# Editing a minibinder against a Brassica Myb/SANT-like protein

The target was a Myb/SANT-like domain-containing protein from Brassica, or possibly one domain of it.

Target sequence: MSVQQLVQQPGREHLPVLHPNPRPGHTTWFDKSSNGNSRSINNLMYSMLHTGYSKWSVIPREDRELWFRQFAQEFTWESGLTETVRQKFNEKAMDSYTKQINAWKTVWQKNKRPRYINGTVWEQLIVHWEKDDTAATS

Starting minibinder sequence: DDDDYIELLEKMIEKNFKYKVKVVKLALEAIKEGGSEAIIGSYLYRIQTISEFIQQLIQNLQQAIEEKKQ

All structures here were modeled, and the effects on binding are computed estimates that have not been tested experimentally.

1. Leu8Ala/Phe53Ser was predicted to make the binder less potent than the starting design, which remained the current lead. Leu8, on the binder's first helix, had rested against target Asn43 and Tyr46, while Phe53, on the second, had covered target Leu44, Met48 and Gln70. The variant could not be placed reliably on the target. Stripping nonpolar surface from both helices at once may have been responsible, but the effects of the two edits could not be separated.

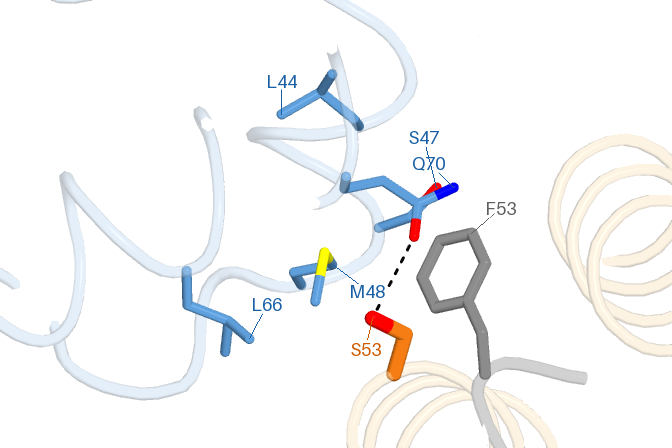
Phe53Ser, with the old side chain in gray, the new one in orange, and target residues including Leu44, Met48 and Gln70 in blue. These views use one predicted model apiece and draw its polar contacts as dashes; a bond that most other predictions lack is treated as absent in the text.

2. With Met12Glu, the modeled association seemed to hold, and the current lead was unchanged. Met12, on the binder's first helix, had lain against target Asn43 and Leu44. The glutamate hydrogen-bonded to Asn43 and touched target Ser47, but it also brought a negative charge near target Glu74. The new bond and the repulsion may have roughly canceled.

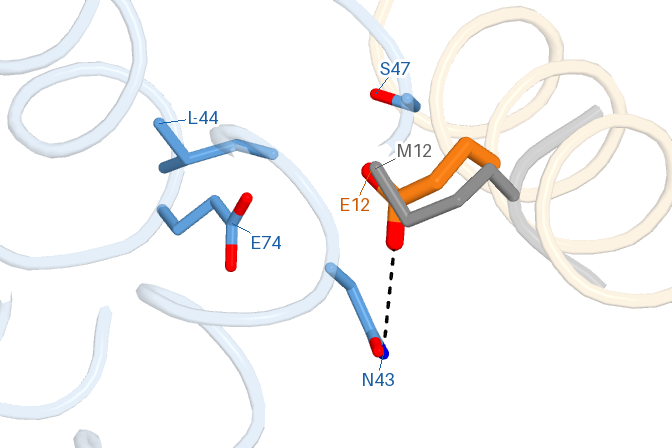
Met12Glu beside target Asn43, Leu44, Ser47 and Glu74.

3. Ala38His was a probable wash for predicted binding and was not kept. The alanine, on the binder's second helix, had only grazed target Pro10, and the histidine found no lasting partner, as might be expected at the rim of an interface. Salt bridges appeared elsewhere, from binder Asp2 and Asp4 to target Arg113 and Arg115, without evident benefit.

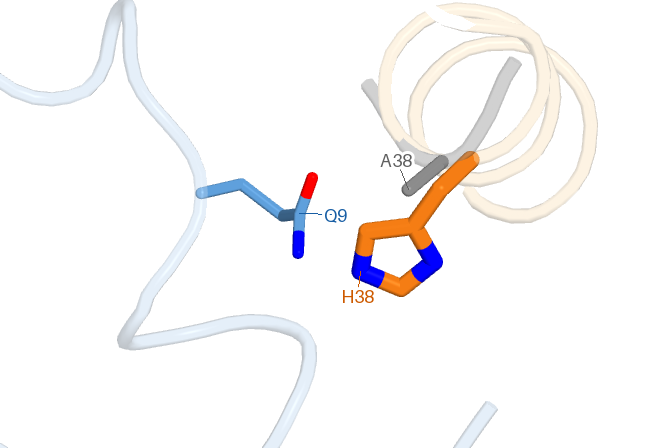
Ala38His near target Gln9, with the old binder superimposed on the new pose.

4. Following Leu9Thr/Ser42Arg, the binder was expected to bind less tightly, and both edits were dropped. Binder Leu9 had contacted target Ser47 from the first helix, and binder Ser42 had contacted target Gln9 from the second. No dependable bound arrangement emerged for the variant. Threonine suits a helix less well than leucine, and arginine needs far more room than serine, so either edit could have contributed.

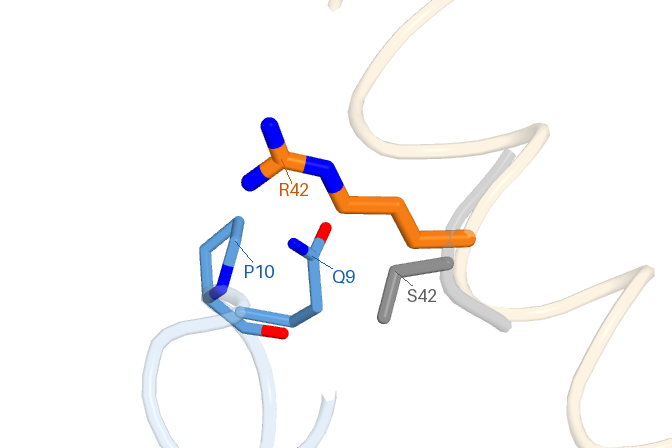
Ser42Arg near target Gln9 and Pro10, with the variant superimposed on the earlier design's pose.

5. With Met12Gln in place, predicted binding stayed level, and the methionine was retained. The glutamine kept the contact with target Asn43 and exchanged target Leu44 for Ser47, much as glutamate had, but without the charge. Since both polar replacements were tolerated, this first-helix position seemed to need no particularly hydrophobic side chain.

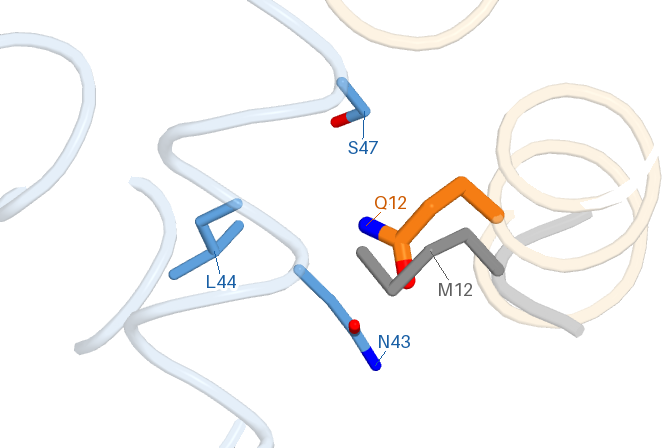
Met12Gln with target Asn43, Leu44 and Ser47.

6. Glu67Asn left the binder about as potent as the current lead in the prediction and was not adopted. Near the end of the binder's second helix, the glutamate had brushed target Arg113 and Gly119, and the asparagine merely skimmed target Thr120. Contacts shifted around the binder's N-terminus, but position 67 itself appeared too peripheral to matter much.

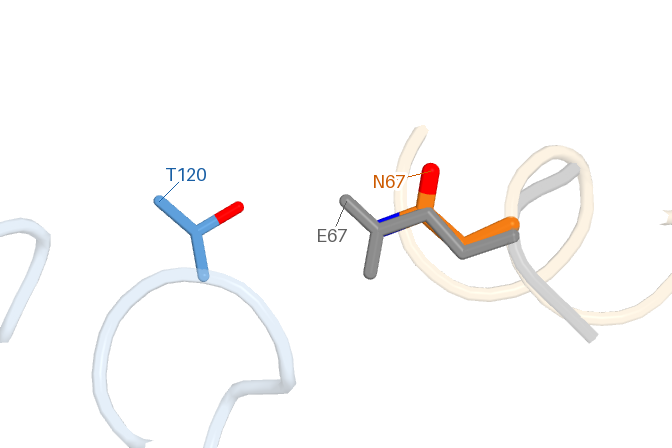
Glu67Asn near target Thr120, with the old binder overlaid on the new pose.

7. With Tyr43Gln/Phe53Gly, the computed association seemed to improve, and this variant became the current lead. Both edits lay on the binder's second helix. Tyr43 had leaned on target Gly11, whereas the glutamine hydrogen-bonded to the backbone of target Pro10. The glycine gave up the phenylalanine's packing against target Leu44, Met48 and Gln70, keeping only glancing contact with the last two. Binder Asp2 and Asp4 also gained salt bridges to target Arg113 and Arg115. An amide may suit the target's loop backbone, or removing the ring at position 53 may have let the helix settle differently, but neither edit was tested alone.

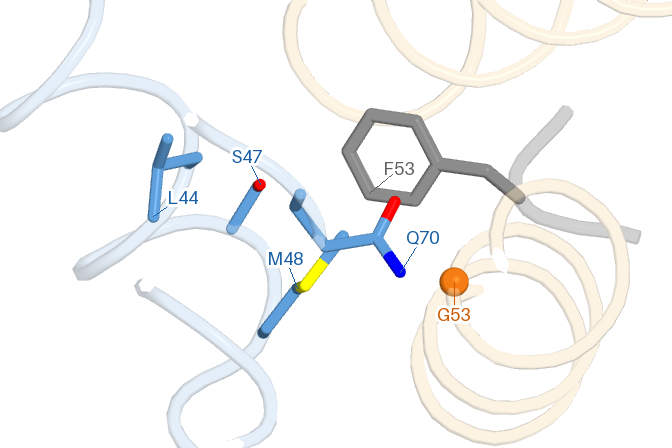
Phe53Gly facing target Leu44, Ser47, Met48 and Gln70.

8. Thr49Ile was a probable large improvement in modeled binding and was carried forward. The partners of this second-helix position did not change: both residues lay against target Arg69 and Gln73 and made a hydrogen bond from their own backbone to target Gln70. Replacing a hydroxyl with an ethyl group plausibly gave better coverage of the aliphatic stems of Arg69 and Gln73, and isoleucine also favors a helix more than threonine does. Binder Arg46 gained a hydrogen bond to target His14, which may have added to the effect.

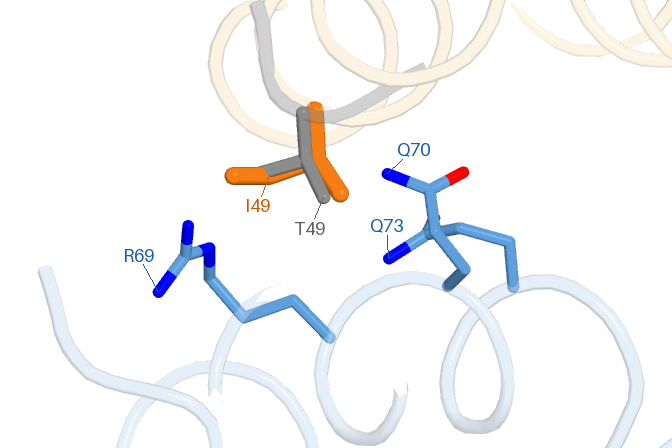
Thr49Ile against target Arg69, Gln70 and Gln73.

9. Following Arg46Phe, the binder was predicted to bind far less tightly, and the arginine stayed. From the binder's second helix, Arg46 had touched target Leu6 and hydrogen-bonded to target His14 and the Gly11 backbone, despite the nearby positive charge of target Arg12. The variant took a different pose, with the phenylalanine against target Leu44, Leu66 and Gln70. A ring unable to make those hydrogen bonds apparently favored a more hydrophobic patch at the expense of the original arrangement.

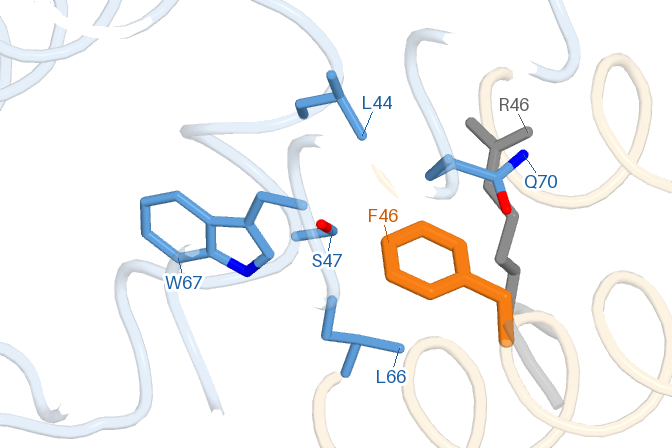
Arg46Phe with target Leu44, Leu66, Trp67 and Gln70, the old binder overlaid on the new pose.

10. With Ile39Lys/Gly53Ser in place, computed binding fell sharply, and the pair was discarded. On the binder's second helix, Lys39 lost the isoleucine's contact with target Pro10, while Ser53 formed a hydrogen bond to target Gln70, which the glycine had hardly reached. Binder Asn16 also bonded to Gln70, but the bond from the binder's Ile49 backbone to that residue disappeared, as did those from binder Arg46 to target Gly11 and His14. The new bonds may have come at the cost of a better-seated helix, although this trial alone could not assign the loss to either edit.

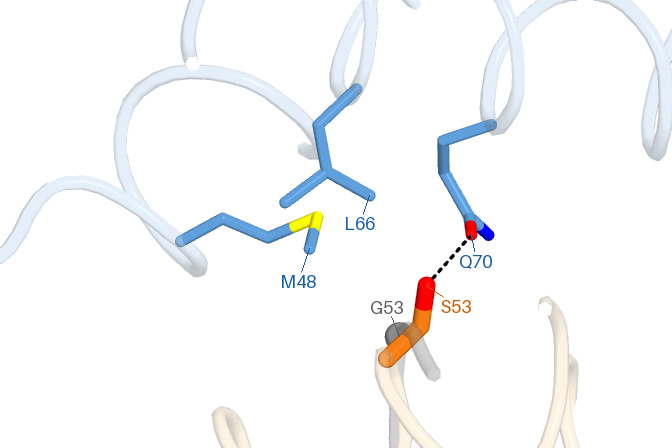
Gly53Ser among target Met48, Leu66 and Gln70.

11. Leu9Ala appeared in the model to render the binder less potent than the current lead and was not kept. The leucine had reached from the first helix to target Ser47, whereas the alanine made no consistent contact. New hydrogen bonds formed near the binder's N-terminus, but binder Tyr19, Lys22 and Arg46 lost contacts with target Glu74, His14 and Gly11, respectively. The leucine's bulk may therefore have helped set how the whole binder lay on the target.

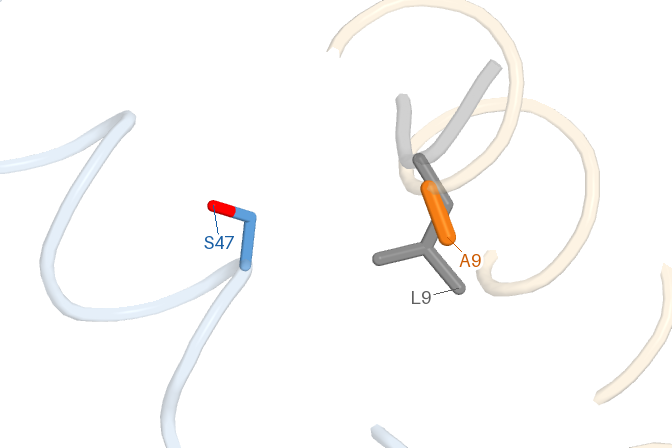
Leu9Ala opposite target Ser47.

12. With Gln56Lys, the predicted association deteriorated severely, and the current lead stood. The glutamine, on the binder's second helix, had rested on target Met48, while the lysine lay against target Leu66 instead. Farther away, binder Met12, Ile39 and Tyr45 lost their packing against target Ser47, Pro10 and Leu6. A charged group was probably poorly accommodated beside the hydrophobic Met48 and Leu66.

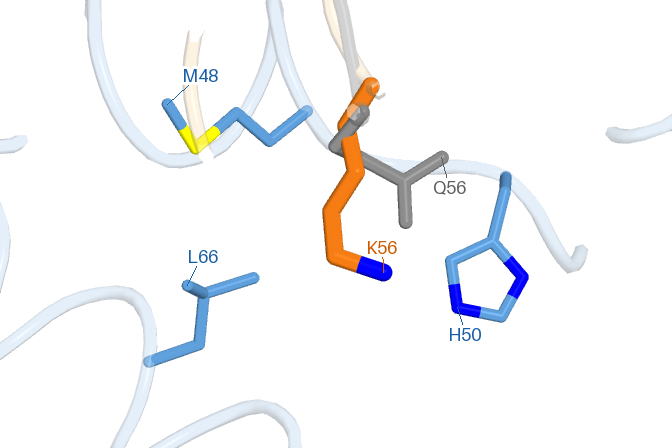
Gln56Lys with target Met48, His50 and Leu66.

13. Lys22Phe was a probable major impairment of computed binding and was rejected. Both side chains reached target His14 from the binder's first helix, but with the ring present, binder Arg46 lost its hydrogen bond to that histidine. A new bond from binder Gln63 to target Asn118 did not compensate. The ring may have disturbed the polar surroundings of His14, though the contacts did not explain the size of the loss.

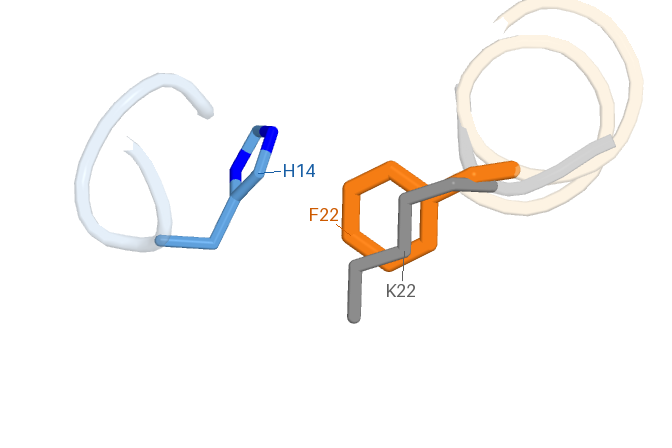
Lys22Phe beside target His14.

14. Following Gln56Ile, the binder was expected to bind more tightly, and the edit joined the current lead. The isoleucine kept the glutamine's contact with target Met48 and added target Leu66, while binder Asn60 lost a hydrogen bond to the backbone of target Leu49. Taken with the lysine result, this suggested that the site favored a nonpolar side chain able to span both hydrophobic residues.

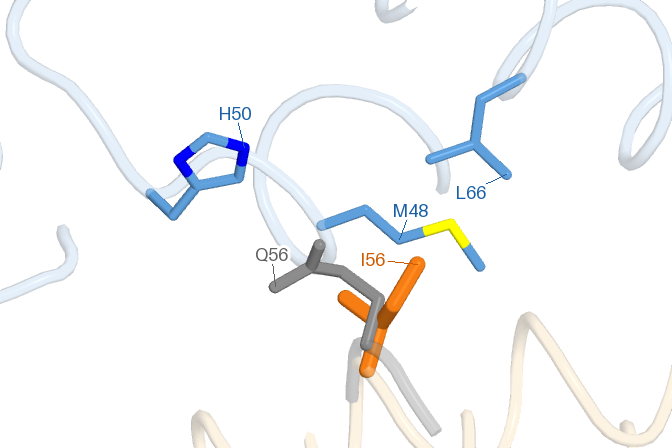
Gln56Ile with target Met48, His50 and Leu66.

15. With Arg46Gln in place, modeled binding stayed level, and the current lead kept its arginine. The glutamine preserved the hydrogen bond to the backbone of target Gly11. It gave up target Leu6 and His14 but also removed the like charge near target Arg12, and binder Ser42 gained a bond to the backbone of target Pro10. Set against the phenylalanine result, this implied that donating a hydrogen bond to the loop mattered more than carrying a charge or bonding to His14.

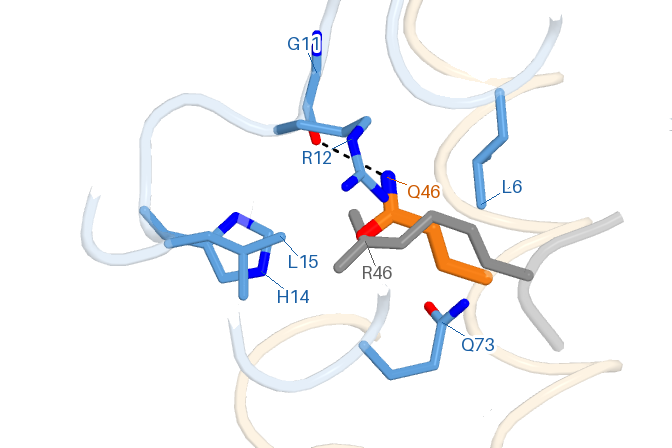
Arg46Gln among target Leu6, Gly11, Arg12 and His14.

16. Ile39Lys was predicted to leave the binder about equally potent and was not carried forward. The lysine lay against target Pro10 as the isoleucine had, presumably using its methylene chain. This pointed to Gly53Ser, alone or in combination, as the likelier source of the loss in trial 10, although the current lead had since changed at position 56.

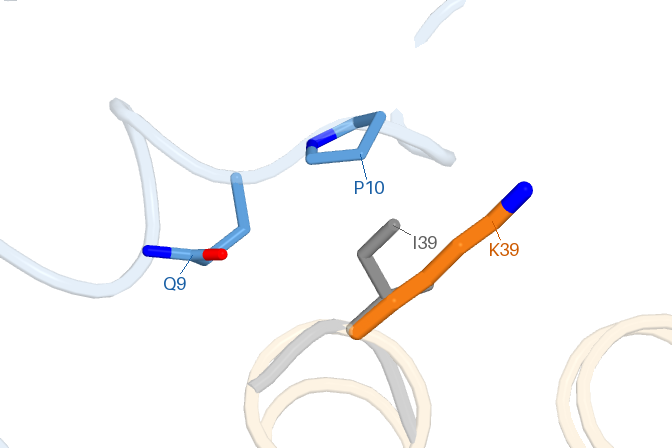
Ile39Lys next to target Gln9 and Pro10.

17. With Leu57Gln, the computed association seemed to hold, and the leucine was retained. The glutamine maintained this second-helix position's packing against target Ser47 and Met48 and added a hydrogen bond to Ser47. Binder Arg46 and Asn60 gained hydrogen bonds too, but binder Asp2 lost its salt bridge to target Arg113, and binder Ile56 came away from target Leu66. The gains and losses may have balanced.

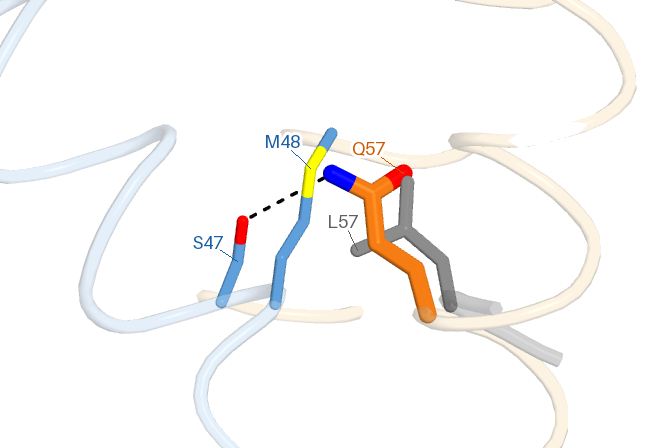
Leu57Gln against target Ser47 and Met48.

18. Glu52Met was a probable impairment of predicted binding and was dropped. The glutamate, on the binder's second helix, had both lain against target Leu66 and formed a salt bridge with target Arg69. Methionine could not supply the charge and scarcely reached Leu66, which also lost its contact with binder Ile56. The ion pair seemed more valuable here than added hydrophobicity.

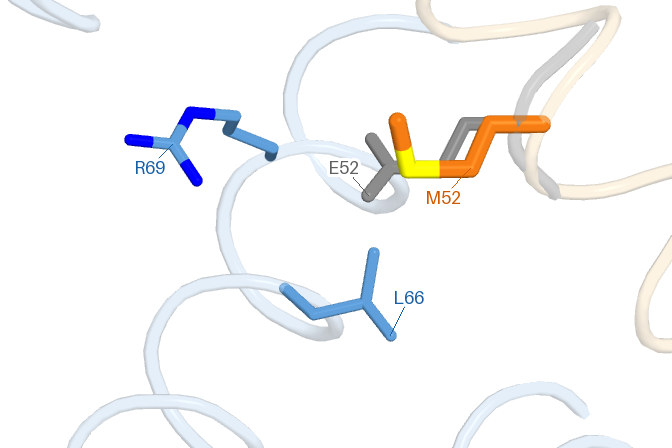
Glu52Met with target Leu66 and Arg69.

The best design overall came from trial 14 and carried Tyr43Gln/Thr49Ile/Phe53Gly/Gln56Ile. It was predicted to bind far better than the starting design, and its interface was modeled with confidence.

Final sequence: DDDDYIELLEKMIEKNFKYKVKVVKLALEAIKEGGSEAIIGSQLYRIQIISEGIQILIQNLQQAIEEKKQ

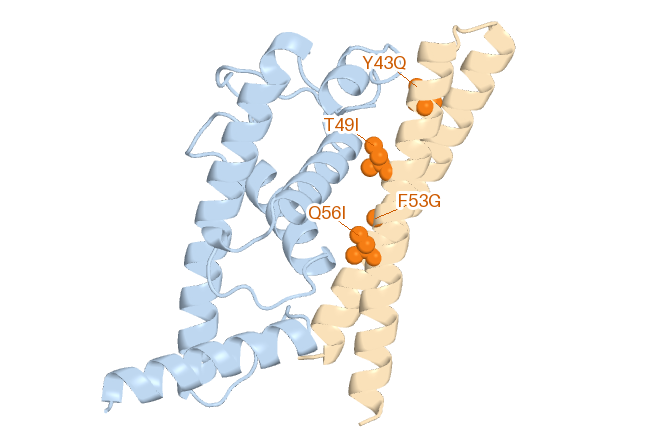
The whole final complex, with the target in pale blue, the binder in pale orange and the side chains that differ from the start as orange spheres.

Against this target, the predictions favored a second helix with branched nonpolar side chains at binder position 49, against target Arg69 and Gln73, and at position 56, across target Met48 and Leu66. Between them, they preferred an acid at 52 to pair with Arg69. Toward the target's N-terminal loop, they favored hydrogen-bond donors: arginine or glutamine at binder position 46, and glutamine at 43, whose benefit was seen only together with glycine at 53. On the binder's first helix, they favored keeping Leu9 against target Ser47 and Lys22 against target His14. Binder Asp2, Asp4, Tyr5 and Leu8 engaged the target loop from Arg113 to Asn118, though none was edited alone.

The changes tried at binder positions 12, 38, 39, 57 and 67 made little predicted difference on their own. The predictions argued against phenylalanine at 22 or 46, lysine at 56, methionine at 52, alanine at 9 and, less certainly, serine at 53.